The starting design is a nanobody set against a bacterial TfoX N-terminal domain-containing protein.

Target sequence: MRPEVVAFLCSLPEVYVRRMFGADCFLVGGRMFAFAYGGYLVLRLPGREYGEALALPGARPFYLRPGVPFGRWVEVPEDMAAADPAFPLARAAYEAVLAEGPQRERRGVRRRRHHPSRI

Starting nanobody: QVQLVESGGGLVQAGGSLRLSCAVSGRTLGNYFIGWFRQAPGKEREFVAGIHWPSGLSYVADSAKGRFTISRDNAKNSVYLQMDSLKPEDTALYYCAAKSLSSYYRVTTAEGYDYWGQGTQVTVSS

Modelled complex:
């Protein structure tokens, strides 16, 4: 992972890193908003920024398996995501997740068929 | 205040190995990035490798990729630079430095590093 990407993500308030499924994952408030995989920065983006990210050269939906996108996750080549430490897509991913708050806190419910949000 | 002390430099033949250590004292590191820089005579300081202290995520510059490895030891409050397959071009004064990541994240240049060690000389003979 490029050091500028690490430094930027880790400078955001309350961000922490967990190693999950062979990837370095960036979390805030118990929710993952980014992870590093195979020369890509993979971001969980709101609908507006999701569309913008897909327009970048080399960007594509993150697939859970061939042909099956994994929600609103976009893989962006590190060269495109790390051009400047103030890059807006990674900040947008962080802000969107922060604004949602802890997903389970409001319900205290054992959800059926949660996706592997444990990555 | 944070103090950084480098050790492990010396004279080594080309193809040999050295392990540099950077001992951190004065206070427990928080959200810091620790970098190794080197400076050969007549040249500017050059980023070699760095590590994000809390997470252990690391990077090695292209000139040293595949030959150098950076690591940390939380218990000893230390960062290590393992240098293998050394070349005469690696001859330099090697510095350890620390930067707080509160609001500034350019880490591959010497700008903005808050604390610096005294340096340890590495000399690689042909």
């Amino acid at each position: 992972m490029r050091p500028e990407v690490v430094a930027f993500l880790c400078s955001l308030p309350e961000v922490y890193v967990r190693r999950m499924f062979g990837a370095d994952c960036f979390l805030v408030g118990g929710r993952m908003f980014a992870f590093a995989y195979g020369g890509y920065l993979v971001l969980r983006l709101p609908g507006r920024e999701y569309g913008e990210a897909l327009a970048l050269p080399g960007a594509r939906p993150f697939y859970l398996r061939p042909g099956v996108p994994f929600g609103r996750w976009v893989e962006v080549p590190e060269d495109m995501a790390a051009a400047d430490p103030a890059f807006p897509l990674a900040r947008a991913a962080y802000e969107a997740v922060l604004a949602e708050g802890p997903q389970r806190e409001r319900r205290g419910v054992r959800r059926r068929r949660h996706h592997p949000s444990r990555i | 205040q944070v103090q950084l002390v480098e050790s492990g430099g010396g004279l080594v033949q080309a193809g040999g190995s050295l392990r540099l250590s950077c001992a951190v004292s004065g206070r427990t590191l928080g959200n810091y990035f620790i970098g190794w820089f080197r400076q050969a005579p007549g040249k500017e300081r050059e980023f070699v490798a760095g590590i994000h202290w809390p997470s252990g995520l690391s990077y090695v510059a292209d000139s040293a990729k595949g030959r150098f490895t950076i690591s940390r030891d939380n218990a000893k409050n230390s960062v290590y630079l393992q240098m293998d397959s050394l070349k005469p071009e690696d001859t330099a004064l090697y510095y350890c430095a620390a930067k707080s990541l509160s609001s500034y994240y350019r880490v591959t240049t010497a700008e903005g590093y808050d604390y610096w060690g005294q340096g340890t000389q590495v000399t690689v003979s042909s």

Residues are numbered sequentially along each chain, not by an antibody scheme. The structures and outcomes described here are all computed, and none is measured.

The nanobody sits along a helix near the target's N-terminus. From CDR3, L101 lies against target A7 and S11, Y105 against A7 and F8, V107 against P3 and A7, and T108 against P3. From CDR2, Y59 meets target P3, H52 covers V6 and C10, and S55 touches V17. Binder L57 reaches target V6 and the strand residues V17, D24 and F26. In CDR1, N31 hydrogen-bonds to the backbone of target C10. This design is the first running best.

Together, L57->K in CDR2 and Y105->E in CDR3 decrease predicted affinity sharply. Binder L57 lies in the mostly nonpolar patch of target V6, V17, D24 and F26, and Y105 covers target A7 and F8. The variant has no reliable placement. Burying charge on these surfaces is plausibly costly, although either replacement could be responsible.

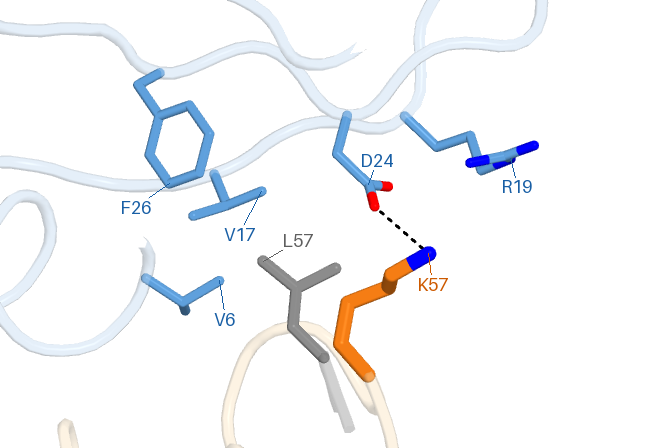
L57->K beside target V6, V17, R19, D24 and F26, with the old side chain gray, the new one orange and target residues blue. Throughout, dashed lines are the polar contacts of just the one model drawn; a bond that most other predictions lack is treated as absent in the text.

The variant with F33->W in CDR1 and S102->Y in CDR3 is far inferior by the score. Binder F33 only grazes target P3, and S102 only grazes S11. With both enlarged, the binding mode becomes uncertain. A light contact need not mean there is room to spare, and one or both rings may crowd the helix.

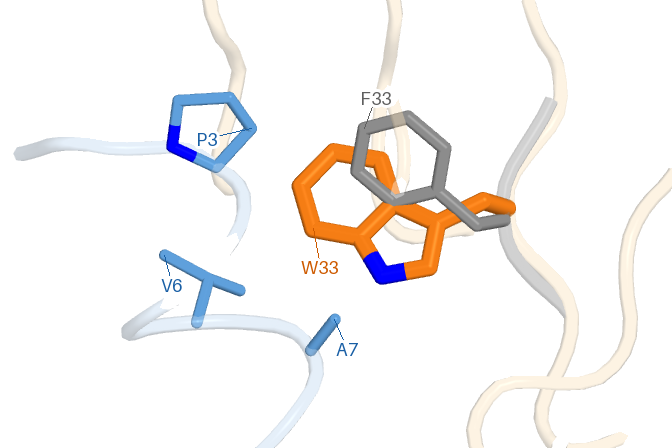
F33->W, overlaid on the earlier pose, near target P3, V6 and A7.

Y105->R and T108->S, both in CDR3, are predicted to boost binding. Binder R105 gives up the tyrosine's packing against target A7 and F8 and just brushes E4 and A7. S108 trades the threonine's contact with target P3 for hydrogen bonds to E4, through both backbone and side chain. Nearby, binder Y104 gains a hydrogen bond to E4 and contact with A7, while Y59 gains contact with target R2. The loop appears to resettle around the acidic E4, though the credit cannot be divided. Both replacements enter the running best.

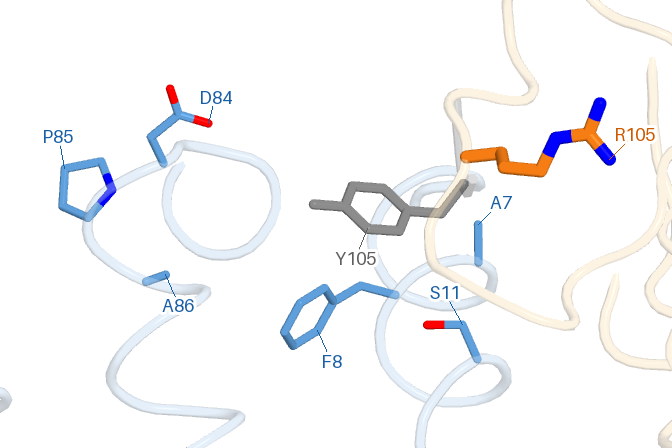
Y105->R among target A7, F8, S11, D84, P85 and A86.

L101->Y in CDR3 brings a large predicted loss. The binder's leucine rests on target A7, and the tyrosine variant cannot be positioned with confidence. Alanine leaves the helix surface shallow here, so a long, rigid ring may have nowhere to go.

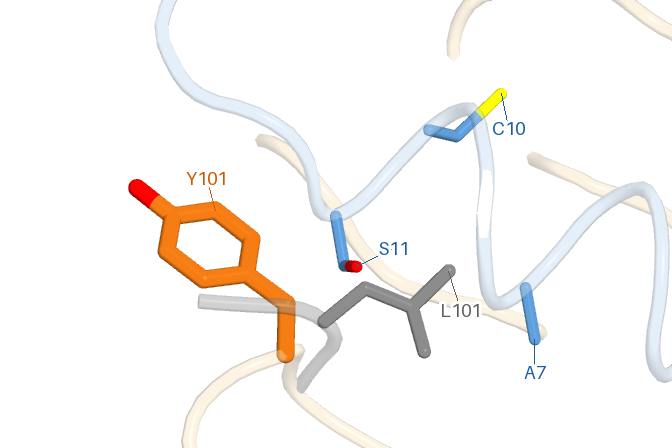
L101->Y, overlaid on the earlier pose, beside target A7, C10 and S11.

With S55->W in CDR2, predicted affinity decreases steeply. Binder S55 fits against target V17, whereas the tryptophan variant finds no dependable arrangement. Although valine is a hydrophobic partner, the space beside this strand probably cannot take an indole.

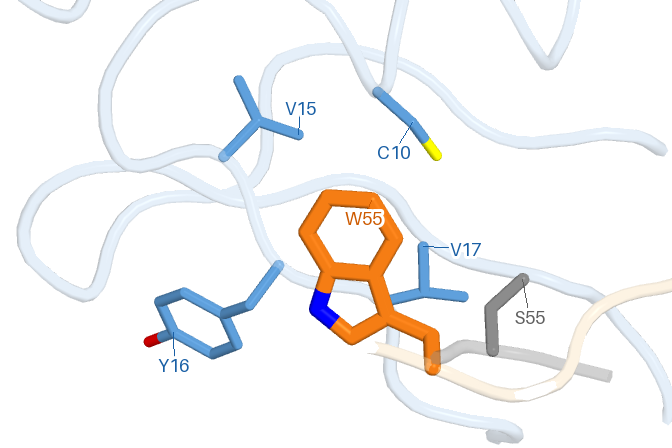
S55->W near target C10, V15, Y16 and V17.

Combining F33->G in CDR1 with Y104->L in CDR3 is predicted to diminish binding greatly. Binder F33 has only a glancing contact with target P3. Y104 lies against target A7, F8 and F87, hydrogen-bonds to E4 and uses its backbone to bond to S11. The variant's placement is unresolved. Leucine lacks the ring and hydroxyl, while glycine may loosen CDR1, and either could explain the loss.

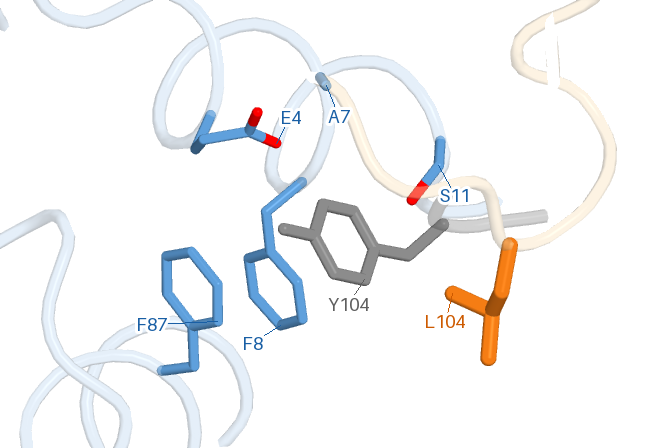
Y104->L, overlaid on the earlier pose, with target E4, A7, F8, S11 and F87.

A pair of CDR2 replacements, L57->F and Y59->E, proves far inferior by the score. Binder L57 occupies the patch around target V6 and F26, while Y59 lies along R2 and P3 and hydrogen-bonds to R2. No trustworthy complex emerges. Glutamate could in principle pair with the arginine, but it gives up a flat surface against the proline, and phenylalanine may be too broad for its site.

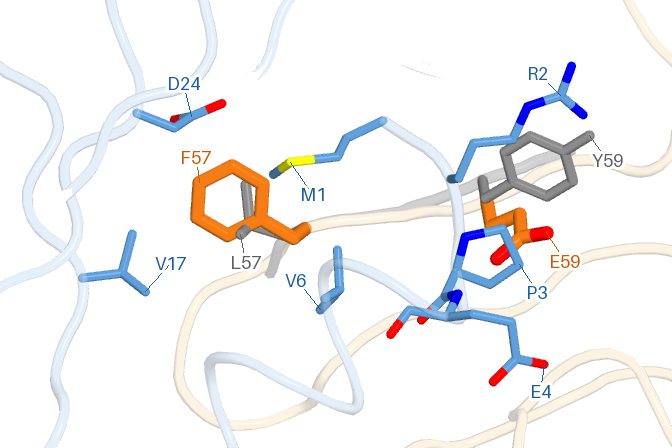
L57->F and Y59->E, overlaid on the earlier pose, near target R2, P3, V6, V17 and D24.

L57->I in CDR2 with S103->G in CDR3 leaves predicted affinity about level. Binder I57 meets the same target residues as leucine: V6, V17, D24 and F26. G103, like the serine, skims target S11. The replacements could each be neutral or could offset one another, and the running best stays as it is.

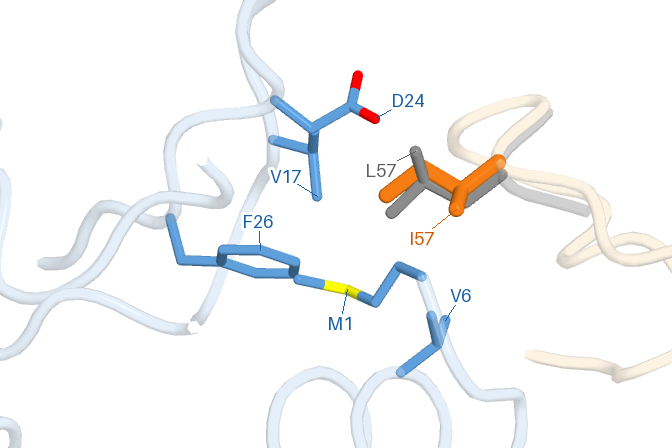
L57->I, from the variant that also has S103->G, beside target V6, V17, D24 and F26.

On its own, L57->I increases predicted affinity. Its target partners remain V6, V17, D24 and F26, so the contacts do not account for the gain. Isoleucine branches closer to the backbone and may fit this patch more snugly. The comparison also suggests that S103->G cancels the benefit in the preceding variant, perhaps by making CDR3 more flexible. I57 joins the running best.

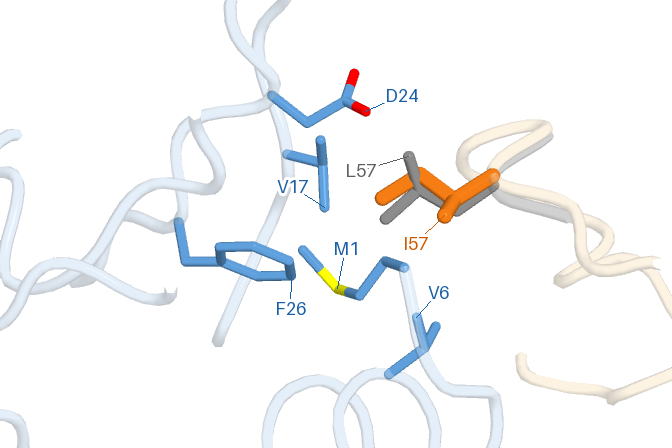
L57->I against target M1, V6, V17, D24 and F26.

I57->L and S108->T, which restore two starting residues, give a predicted loss. Binder L57 keeps the same partners, but T108 returns to target P3 and drops the hydrogen bonds to E4. Binder Y104 and R106 also lose interactions with E4, and Y59 loses its hydrogen bond to target R2. Leucine is already less favored at 57, so the threonine's share is uncertain, though its extra methyl may disturb the arrangement around E4.

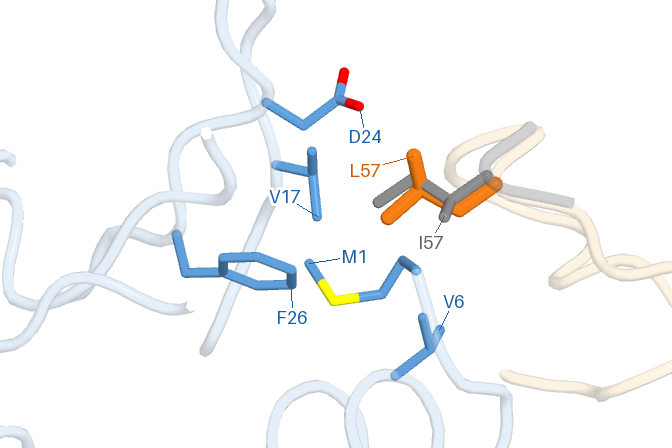
I57->L beside target M1, V6, V17, D24 and F26.

S103->K in CDR3 makes little difference by the score. Lysine, like serine, has only a marginal contact with target S11, and elsewhere the hydrogen bond from binder Y59 to target R2 disappears. The long side chain probably points toward solvent, where charge is easily tolerated. It is not kept.

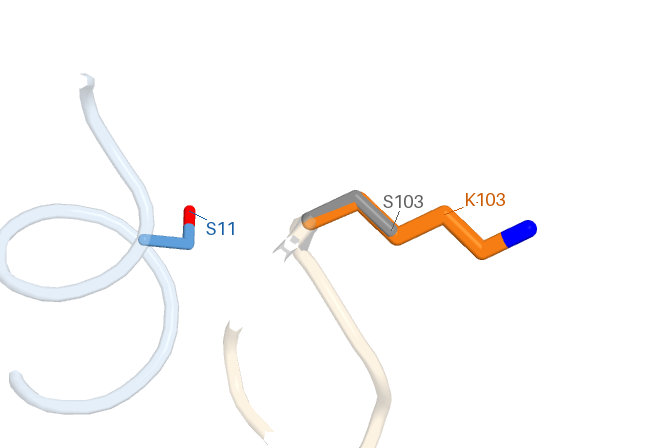
S103->K next to target S11.

Predicted binding is essentially unchanged by S58->A in CDR2. Both residues merely brush target M1, so the binder's hydroxyl seems to contribute little here. The running best is unaltered.

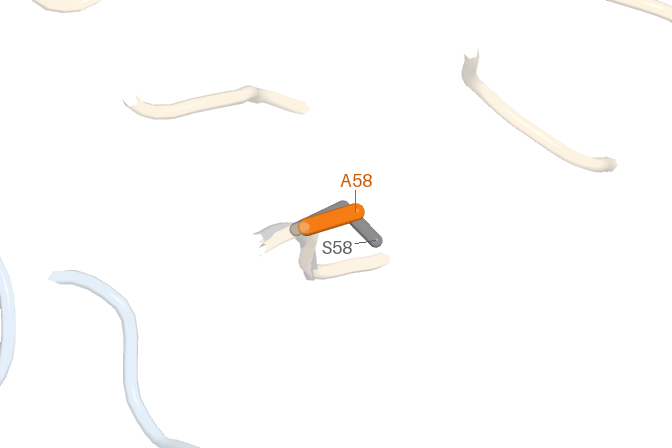
S58->A, with no target residue near enough to be drawn.

S58->A together with K99->A in CDR3 is superior by the score. Binder A58 loses the faint contact with target M1, and position 99 has no lasting target contact before or after. The hydrogen bonds from binder Y59 to target R2 and from Y104 to E4 and S11 disappear, so the contacts do not explain the gain. Since S58->A alone is neutral, K99->A appears to matter, by itself or in combination, perhaps by changing how the base of CDR3 settles. Both replacements are carried into the running best.

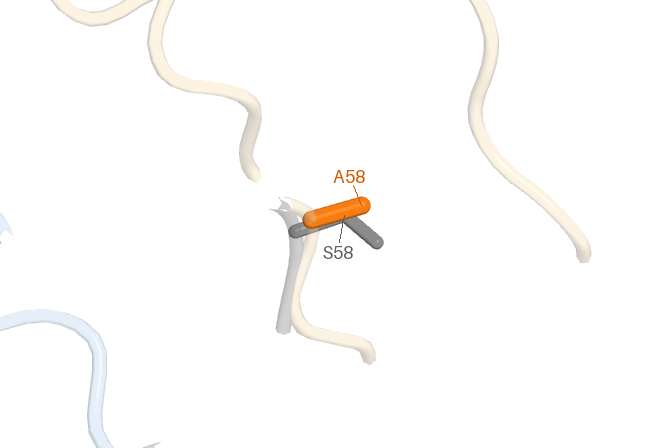
S58->A, from the variant that also has K99->A, with no target residue within drawing range.

Predicted affinity decreases with I34->V in CDR1 and I57->T in CDR2. Neither residue at binder position 34 engages the target consistently. T57 keeps contact with target V6 and gains a hydrogen bond to D24, but loses the packing against V17, D24 and F26. The polar bond likely fails to repay the lost hydrophobic cover, although an internal effect of V34 cannot be excluded.

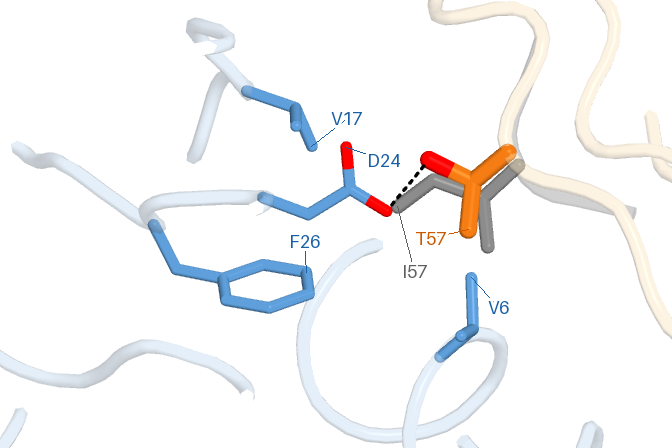
I57->T facing target V6, V17, D24 and F26.

S55->K in CDR2 plus S108->R in CDR3 produces a large predicted loss. Binder S55 sits against target V17 and S108 hydrogen-bonds to E4, while the variant has no well-defined position on the target. Arginine might seem a good partner for E4, but both replacements put long, charged side chains where a serine fits. Crowding at 55 would agree with the tryptophan result, though neither replacement is isolated.

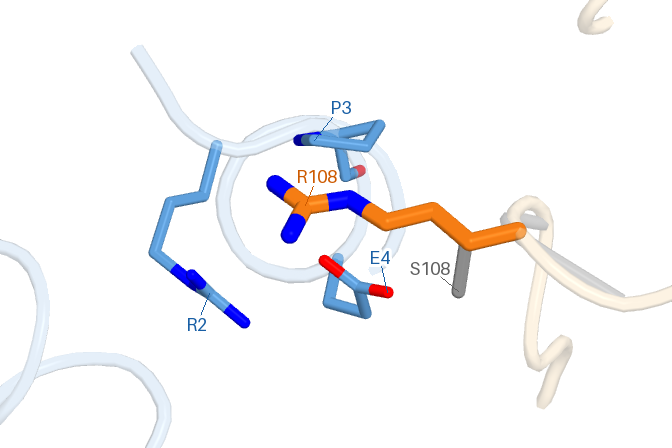
S108->R, overlaid on the earlier pose, near target R2, P3 and E4.

N31->H in CDR1 is predicted to diminish binding. The binder's asparagine hydrogen-bonds to the backbone of target C10, whereas histidine bonds to the backbone of V15. A hydrogen bond survives, but the compact amide apparently suits the geometry at the end of the helix better than the ring does.

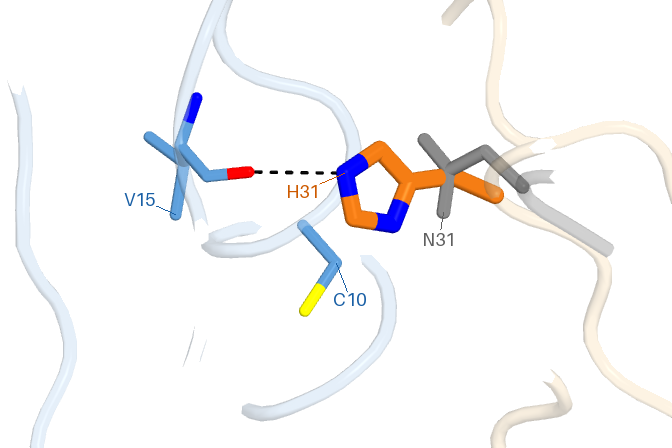
N31->H beside target C10 and V15.

With H52->F in CDR2 and R106->G in CDR3, the design is far inferior by the score. Binder H52 covers target V6 and C10, and R106 lightly touches E4. The variant's binding mode is left in doubt. Phenylalanine is somewhat larger and lacks histidine's polar nitrogens, while glycine removes a positive charge near E4 and may slacken the loop. Their effects cannot be separated.

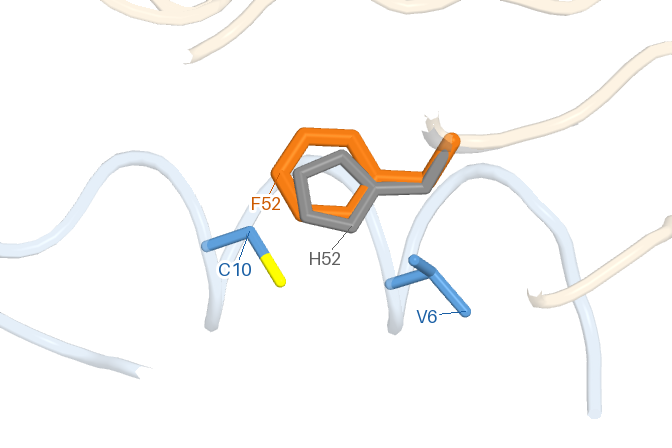
H52->F, overlaid on the earlier pose, against target V6 and C10.

The best design overall carries L57->I, S58->A, K99->A, Y105->R and T108->S. It is far superior to the start by the score, and its interface is predicted with confidence.

Final nanobody: QVQLVESGGGLVQAGGSLRLSCAVSGRTLGNYFIGWFRQAPGKEREFVAGIHWPSGIAYVADSAKGRFTISRDNAKNSVYLQMDSLKPEDTALYYCAAASLSSYRRVSTAEGYDYWGQGTQVTVSS

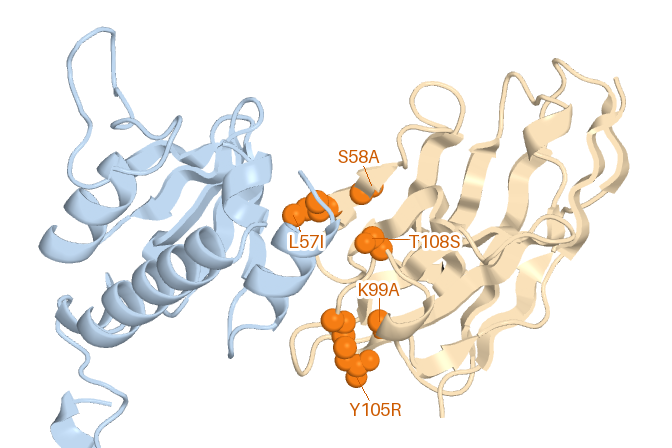
The whole final complex, with the target pale blue, the binder pale orange and side chains that differ from the start as orange spheres.

The predictions favor a binder that fits closely along the target helix from P3 to S11 and reaches onto the neighboring strands. The patch of target V6, V17, D24 and F26 prefers a medium-sized aliphatic residue at binder position 57, with isoleucine the best of those tried. Target V17 suits a small residue at binder 55, A7 suits leucine at 101, and the C10 backbone suits asparagine at 31.

The favored design also places binder Y104 against target A7, F8 and F87, Y59 against R2 and P3, H52 against V6 and C10, and F33 and V107 against P3. A small hydroxyl at binder 108 hydrogen-bonds to target E4, with arginine nearby at 105. Support for these choices comes from paired replacements or from contacts alone. Binder positions 58 and 103 are more tolerant, and alanine at 99 appears to help indirectly.

The predictions disfavor large aromatics at binder 55 and 101, and variants with long, charged side chains at 55, 57 or 108 fare badly, though always alongside a second replacement. They also argue against trading hydrophobic cover for a hydrogen bond at 57. On this target, a close fit appears to matter more than added bulk or the number of hydrogen bonds.